Student: The target is the peptidase M12A domain of nematocyst expressed protein 6 from Nematostella vectensis: RAALRDRYLWPQGKIPYTFSDDIDQAGRELAERAMNHWMSRTCLRFSPRRREHAYIEFQYDGRCRARVGYTGEARQKVSIGSALDPCPLGSVIHELGHGIGFFHEHSRPDRDEYVNINVNNMREGAESNFRKDNGYFVDSRGQDYDYGSIMHYSKYQGNNAFNAVVMEPIQRGAEIGQRDGLSAGDIRQTNLMYKCN

The starting minibinder is: KSKSNGLILSNDGDDDSPEEYLENYLDLMISFLKLDIKFFIDFIEKNKDVGSPEWIKKFKQHMEDIATALMAIKDTLIEMEESQ

Co-folded model of the target and the binder:
């Protein structure tokens, strides 16, 4: 994983949160399920914000996205889709992965040892989503590339045509793009980052 | 072996234009620089054990962290300029 260095992680693994005014009950329950998925598998603790200056805020903006890591700022956004088209649970778990300090797995500096990228099958404008992390802020802490990471793109993300494969694992039989939940590698990396146990 | 139906799935990341991606990344790096500067100011304001080996080591580490963030921002700005 392209995991942030310690100084950009949430202090003590405690992540205060709020909901923007437009989040309905279904959106709150979705976010809570994703937060509970992380909390049941790691030492991270999400709690409703009281007076903390730095916290995340769940919102609807039609996208599934989040900023990476701890910025020390109020209302660090976690977008979970819209009321009519909410993000799937696996996508919200993925976006919280950004929030706690993960970039995408395929953005690792060593990713070319693990995946082939077919630029001819990539839609215009998607090239930037396949840039490698520059290494200034990240430290994988000795952990290997994880095809099964919740933070890994699928074969088809960024494609320009039906069934066009943009990204293929080099390792035979490897699967990428799962959104069922945290991999064992995701949990191990998180435990190293936040010194769980 | 058989591939899925090839649905385009963008539900976990942005398919930003090159400008939007770099702008978002620049904004994140500026936030990290601000945080590094805050850590440095907090360290200076404690004014504890000035000149000790521990103090010198910490002072140098803060300098390195800020320099790293500045270099990352500089490299991103160069990339933005070249993409125009």
């Amino acid at each position: 994983r392209a995991a942030l260095r310690d100084r950009y992680l949430w202090p003590q693994g405690k992540i205060p949160y709020t909901f923007s005014d437009d989040i309905d009950q279904a959106g709150r329950e979705l976010a809570e399920r994703a937060m509970n998925h992380w909390m049941s598998r790691t030492c991270l603790r999400f709690s409703p914000r009281r007076r903390e200056h730095a916290y995340i805020e769940f919102q609807y903006d039609g996208r599934c996205r989040a900023r990476v890591g701890y910025t020390g700022e109020a209302r660090q956004k976690v977008s979970i889709g819209s009321a009519l088209d909410p993000c799937p649970l696996g996508s919200v778990i993925h976006e919280l992965g950004h929030g706690i300090g993960f970039f995408h797995e395929h953005s690792r500096p060593d990713r070319d040892e693990y995946v082939n990228i077919n630029v001819n099958n990539m839609r215009e404008g998607a090239e930037s989503n396949f840039r490698k992390d520059n290494g200034y802020f990240v430290d994988s802490r000795g952990q290997d590339y994880d095809y099964g990471s919740i933070m890994h793109y699928s074969k088809y993300q960024g494609n320009n045509a039906f069934n066009a494969v943009v990204m293929e694992p080099i390792q035979r039989g490897a699967e990428i793009g799962q959104r069922d939940g945290l991999s064992a590698g995701d949990i191990r990396q998180t435990n190293l980052m936040y010194k769980c146990n | 072996k058989s591939k899925s139906n090839g649905l385009i799935l963008s539900n976990d990341g942005d398919d930003d234009s090159p400008e939007e991606y770099l702008e978002n990344y620049l904004d994140l790096m500026i936030s990290f620089l601000k945080l590094d500067i805050k850590f440095f100011i907090d360290f200076i304001e404690k004014n504890k054990d000035v000149g000790s080996p521990e103090w010198i080591k910490k002072f140098k580490q803060h300098m390195e962290d800020i320099a790293t963030a500045l270099m990352a921002i500089k490299d991103t700005l160069i990339e933005m300029e070249e993409s125009q």

Where do they meet?

Tutor: The binder's acidic loop lies among target Arg63, Arg123 and Arg179. Its first helix covers target Val68, Phe103 and Tyr8, and its second rests against target Tyr136 and Phe137. The structures are modeled, and every effect on binding is an estimate untested by experiment.

Student: The first step is L28W, in the first helix, where leucine touches target Val68 and Phe103. What happens?

Tutor: Predicted affinity falls. Tryptophan reaches more target residues, but neighboring hydrogen bonds to target Arg67 disappear, suggesting that the large ring crowds the site.

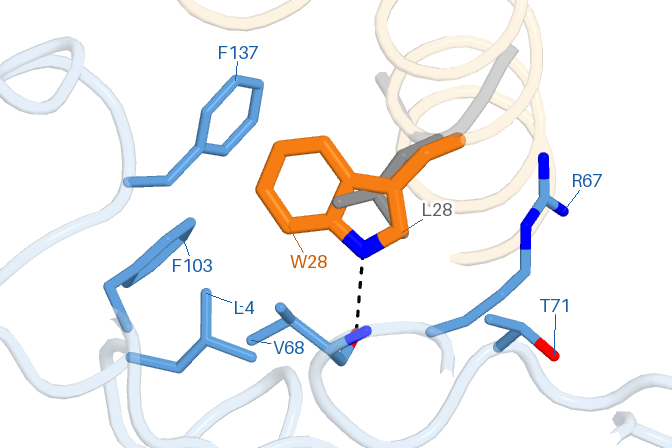
L28W, with the old side chain gray, the new one orange, and target residues including Arg67, Val68 and Phe103 blue. Here and below, any dashes link polar atoms that lie close in one sampled model; some don't hold up in repeat predictions, and the text doesn't count them.

Student: What about D15S, Y21H and D65E? The aspartates pair with target Arg123 and Arg7 respectively, and the tyrosine meets target Ser128 and Arg131.

Tutor: Predicted affinity holds steady, so the start remains the running best. Serine bonds to target Arg63, histidine to Ser128 and glutamate to Arg5, perhaps replacing what is lost.

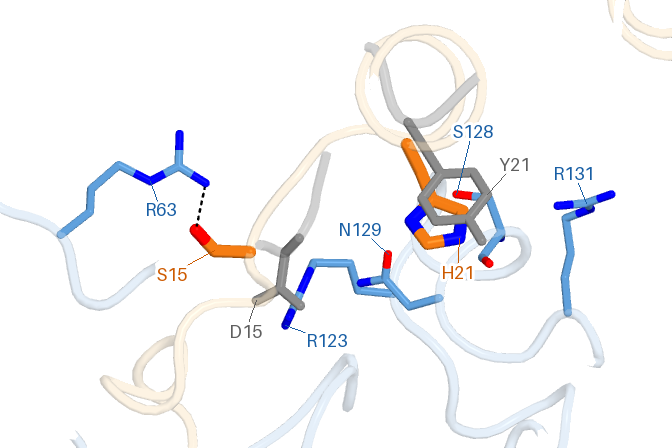
Y21H and D15S with target Arg63, Arg123, Ser128 and Arg131.

Student: In the binder, Asp12 bonds to target Gln157 and Arg179, and Asp27 to target Arg67. How do D12L and D27Q fare?

Tutor: The pair is computed to be unfavorable. The binder shifts, with leucine against target Tyr153 and Arg179 and glutamine hydrogen-bonding to Arg67. Losing both salt bridges may be the cost.

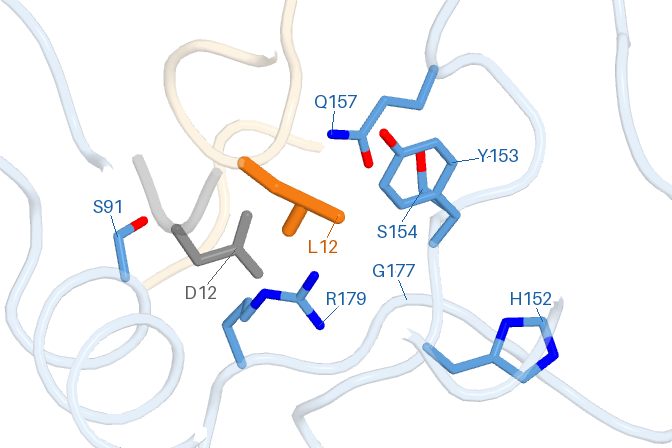
D12L with target Tyr153, Gln157 and Arg179, the old binder overlaid on the new pose.

Student: And S31I with F39Y? The serine hydrogen-bonds to target Arg67 and Glu73, while the phenylalanine leans on target Arg7.

Tutor: Together they are computed to be neutral. The pose moves, isoleucine contacts target Arg67 and Thr71, and tyrosine bonds to the Arg7 backbone, possibly offsetting the lost polar contacts.

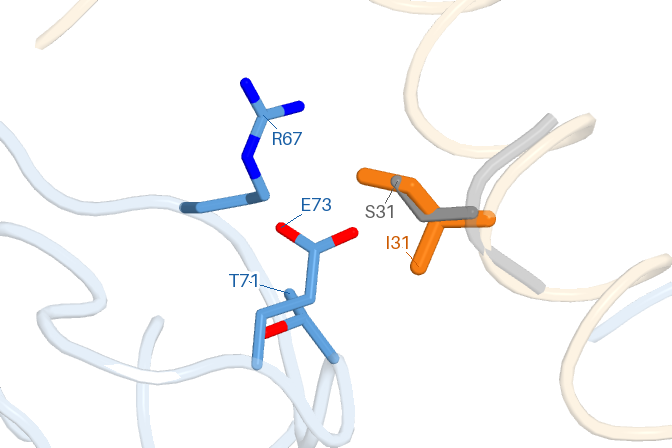
S31I with target Arg67, Thr71 and Glu73.

Student: In the second helix, D65Q and A69V replace an aspartate paired with target Arg7 and an alanine against target Phe137. What follows?

Tutor: A fall in predicted affinity. Glutamine bonds to target Tyr8 but forms no salt bridge, and valine only grazes Tyr8 and Phe137. Either change could be responsible.

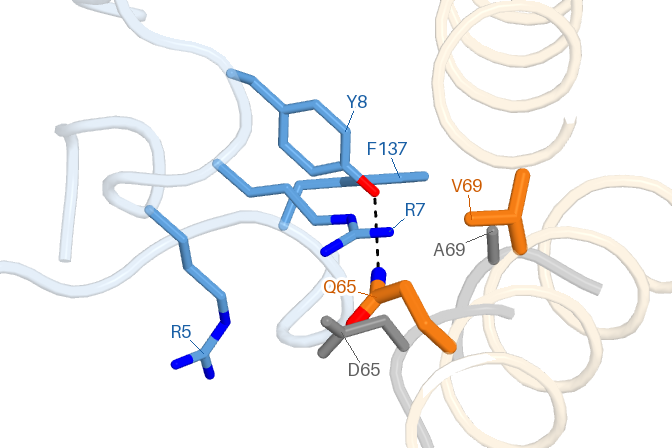
D65Q and A69V with target Arg7, Tyr8 and Phe137.

Student: Suppose L28W comes with F32L, whose phenylalanine touches target Leu4, Tyr8 and Phe137?

Tutor: Predicted affinity falls slightly. Tryptophan sits as before, while leucine keeps target Tyr8 and Phe137 but loses Leu4. A smaller neighbor may partly relieve the crowding.

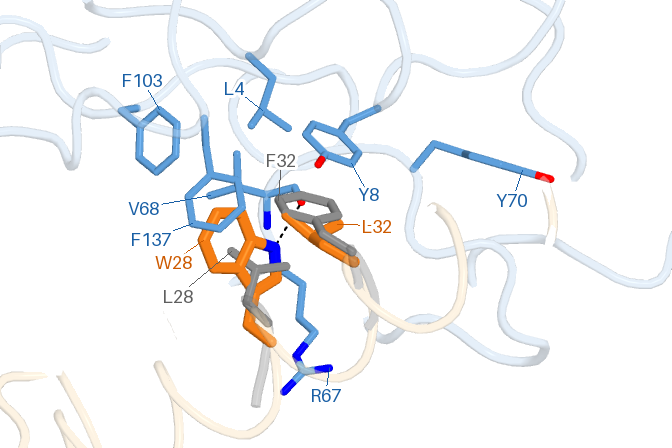
L28W and F32L with target Leu4, Tyr8, Val68 and Phe137.

Student: What does D12Y do alone, replacing the aspartate beside target His94, Gln157 and Arg179?

Tutor: It is computed to be unfavorable. Tyrosine meets target His98 instead, and the binder shifts, losing distant contacts with target Arg7 and Arg131. The ring may be hard to accommodate.

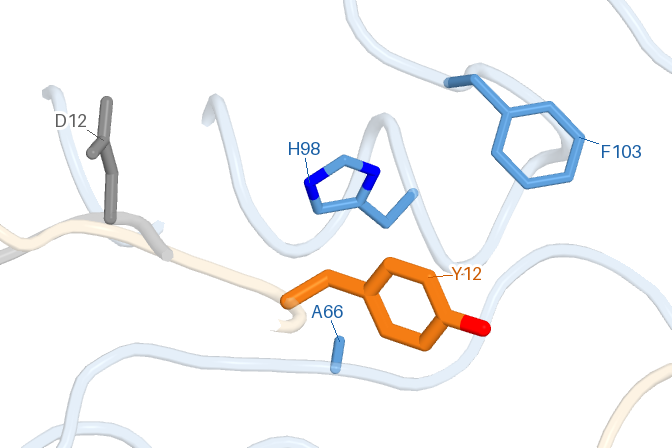
D12Y with target Ala66, His98 and Phe103, the old binder overlaid on the new pose.

Student: And D12Q, at that same aspartate?

Tutor: Predicted affinity is about unchanged. Glutamine rests on target Pro88 without the salt bridge, so polarity may matter more here than charge.

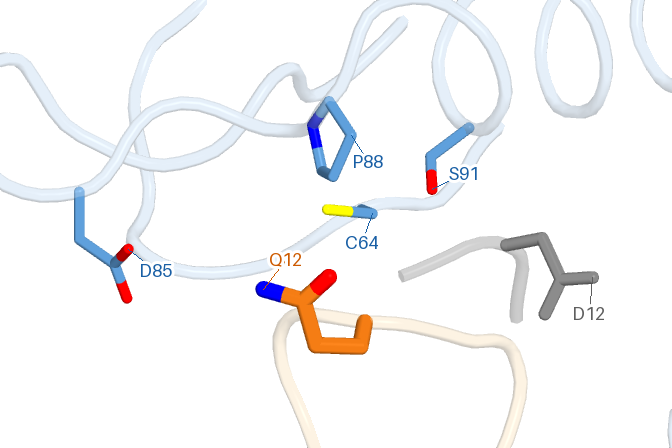
D12Q with target Pro88 and Ser91, the old binder overlaid on the new pose.

Student: Next come D14E and D65N. Binder Asp14 bonds through its backbone to target Asn129, and binder Asp65 pairs with target Arg7.

Tutor: Predicted affinity rises slightly, making this the running best. Asparagine hydrogen-bonds to target Arg7, while glutamate sits near the like-charged target Glu95. These contacts do not readily explain the gain.

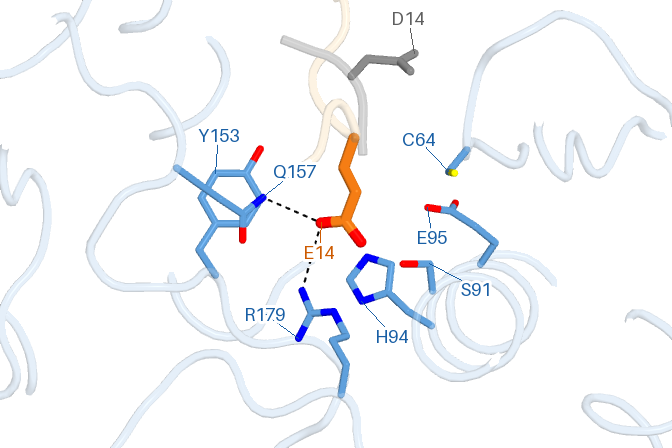
D14E with target His94 and Glu95, the old binder overlaid on the new pose.

Student: How about D36S and T68M? The aspartate holds target Arg7 and Tyr8, and the threonine touches target Tyr136.

Tutor: This step is computed to be unfavorable. Serine hydrogen-bonds to both partners and methionine adds target Arg5, but that may not repay the lost salt bridge to Arg7.

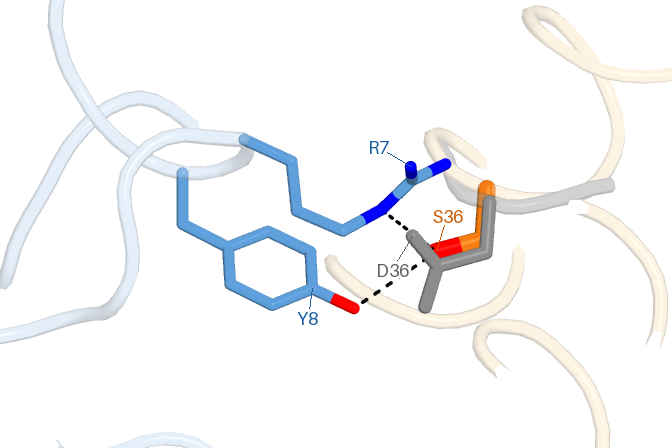
D36S with target Arg7 and Tyr8.

Student: D15P replaces the loop aspartate paired with target Arg123. Does that matter?

Tutor: Predicted affinity hardly moves, and the change is not kept. Proline only brushes that arginine, which suggests the salt bridge is dispensable.

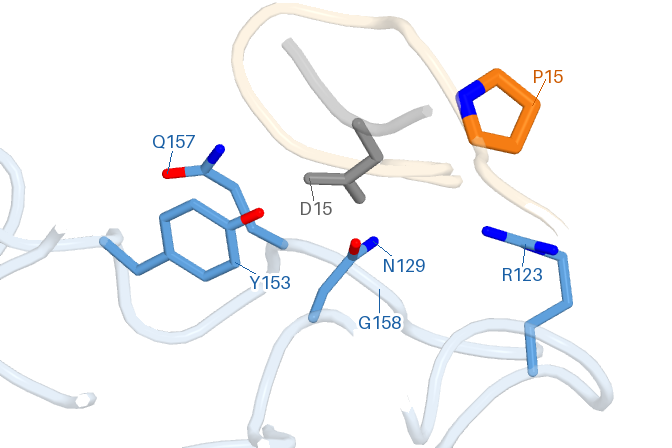
D15P with target Arg123, Asn129 and Gly158.

Student: Take D16Y, M29Y and L35V. The aspartate pairs with target Arg63, the methionine touches Phe137, and the leucine meets Tyr70 and Thr71.

Tutor: The combination is computed to be neutral. Binder Tyr16 lies against target Arg63, binder Tyr29 bonds to target Asn134, and valine contacts target Tyr8 and Thr71. These may balance bonds lost at target Arg67.

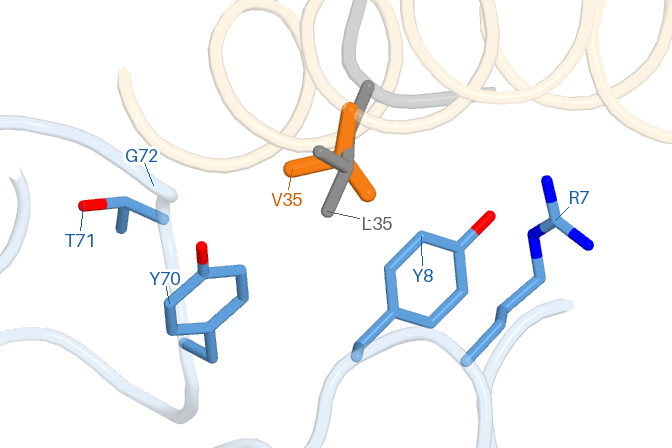
L35V with target Tyr8, Tyr70 and Thr71.

Student: What of D16Q with A69R, changing that same aspartate and the alanine on target Phe137?

Tutor: Predicted affinity falls, although arginine bonds to target Tyr8 and Tyr136, and glutamine's backbone to Asn129. Salt bridges to target Arg63 and Arg67 vanish. Both steps enlarging binder Ala69 fare worse, hinting at limited room, though neither isolates it.

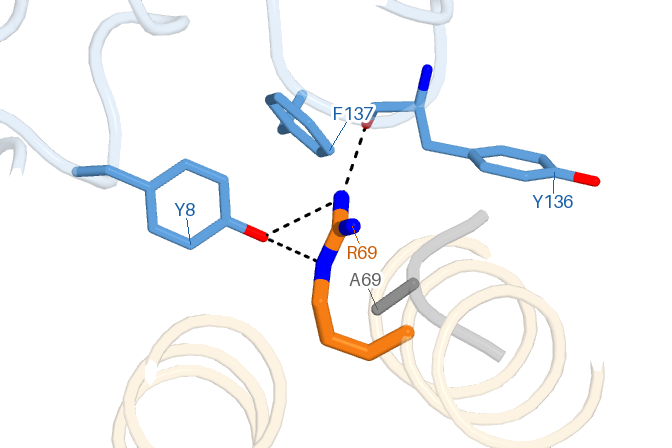
A69R with target Tyr8, Tyr136 and Phe137.

Student: And N5D, D15P and M29S together? The asparagine has no stable partner, the aspartate pairs with target Arg123, and the methionine touches target Phe137.

Tutor: Predicted affinity rises, and all three enter the running best. Binder Asp5 stays free, serine still touches target Phe137, and proline nestles among target Arg123, Ala126, Asn129 and Gly158. Proline may stiffen the loop, but it is neutral alone, so no single change earns the credit.

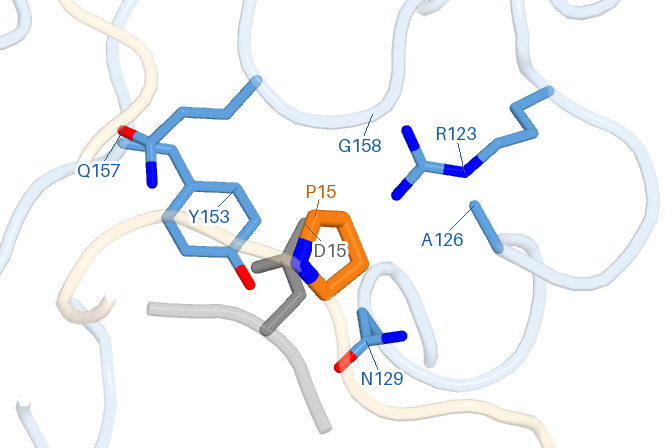
D15P with target Arg123, Ala126, Asn129 and Gly158.

Student: P18D changes the start of the first helix, where proline rests on target Gly125. What is the result?

Tutor: It is computed to be slightly favorable and is carried forward. Aspartate hydrogen-bonds to target Ser128 and the backbone at Gly125, Glu127 and Ser128. Unlike proline, it offers a backbone NH and a carboxylate, which probably outweigh repulsion from target Glu127.

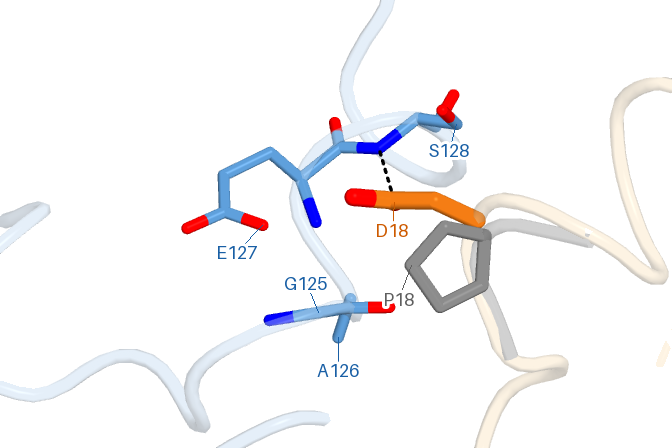
P18D with target Gly125, Glu127 and Ser128.

Student: Binder Phe32 now touches target Leu4, Tyr8, Thr71 and Phe137. How does F32M compare?

Tutor: Predicted affinity stays level. Methionine retains target Tyr8 and Phe137, so a flexible hydrophobic chain seems sufficient. The running best keeps phenylalanine.

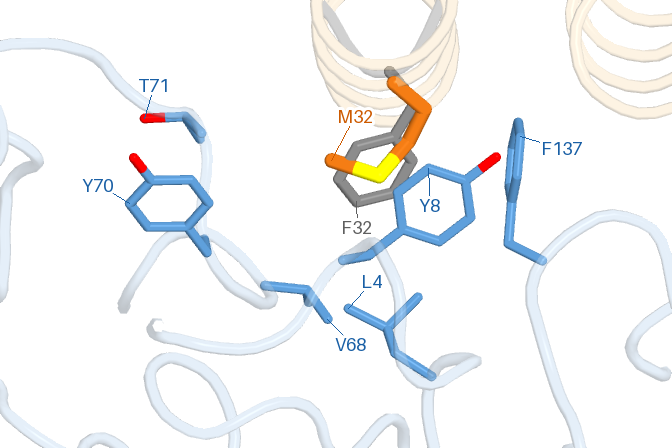
F32M with target Leu4, Tyr8, Thr71 and Phe137.

Student: What about N65E, where asparagine hydrogen-bonds to target Arg7?

Tutor: That is computed to be neutral, so asparagine stays. Glutamate forms salt bridges with target Arg5 and Arg7, but the cost of shedding water may cancel their benefit.

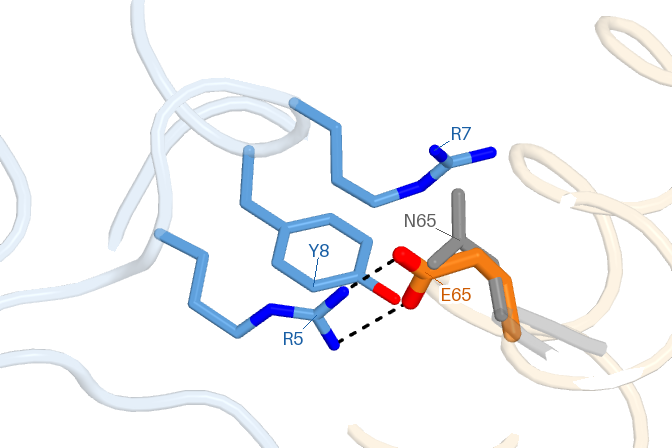
N65E with target Arg5, Arg7 and Tyr8.

Student: And S17D with F32L? The loop serine skims target Gly125, and the phenylalanine sits in its patch around target Tyr8.

Tutor: There is no appreciable change in predicted affinity. Aspartate pairs with target Arg123, and leucine keeps Tyr8 and Phe137. A salt bridge lost at target Arg67 may offset the new one.

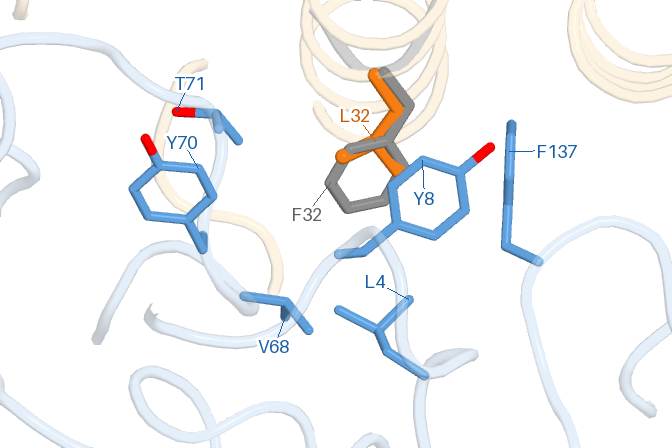
F32L with target Leu4, Tyr8 and Phe137.

Student: How do L9F and N11D fare? The leucine has no lasting contact, and the asparagine shares a backbone hydrogen bond with target Cys64.

Tutor: Predicted affinity is much the same, and neither is kept. Phenylalanine scarcely reaches target Arg123, while aspartate meets Pro88 and bonds through its backbone to Ser91, apparently an even exchange.

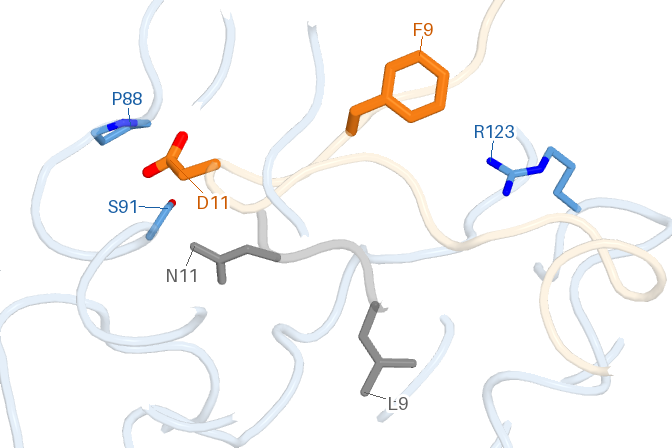
N11D and L9F with target Pro88, Ser91 and Arg123, the old binder overlaid on the new pose.

Student: Which design is best overall?

Tutor: The one carrying N5D, D14E, D15P, P18D, M29S and D65N. Its predicted affinity is far above the start's, and its interface is modeled with confidence: KSKSDGLILSNDGEPDSDEEYLENYLDLSISFLKLDIKFFIDFIEKNKDVGSPEWIKKFKQHMENIATALMAIKDTLIEMEESQ

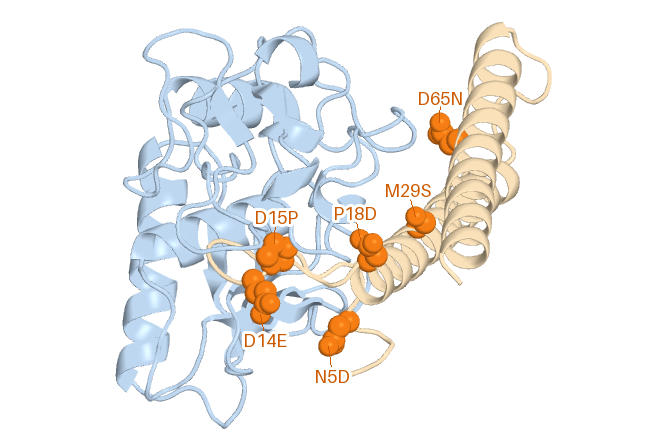
The final complex, with the target pale blue, the binder pale orange, and side chains differing from the start as orange spheres.

Student: So what does this target want from a binder?

Tutor: The predictions favor a hydrophobic center with polar, largely acidic edges. Binder Tyr25, Leu28 and Phe32 cover the patch formed by target Tyr8, Val68, Phe103 and Phe137, while the second helix lies over target Tyr136. Position 28 prefers leucine to tryptophan, whereas 32 also accepts methionine or leucine.

Around that center, binder Asp12, Asp27 and Asp36 pair with target Arg179, Arg67 and Arg7 respectively, although glutamine also serves at 12. Binder Asp18 hydrogen-bonds around target Ser128, Pro15 is favored together with binder Asp5 and Ser29, and position 65 takes asparagine or an acid.

The predictions argue against tryptophan at 28 and tyrosine at 12. Less certainly, because those changes come in pairs, they disfavor leucine at 12, enlarging binder Ala69, and removing the acids at 27 or 36. Extra contacts alone do not reliably raise predicted affinity.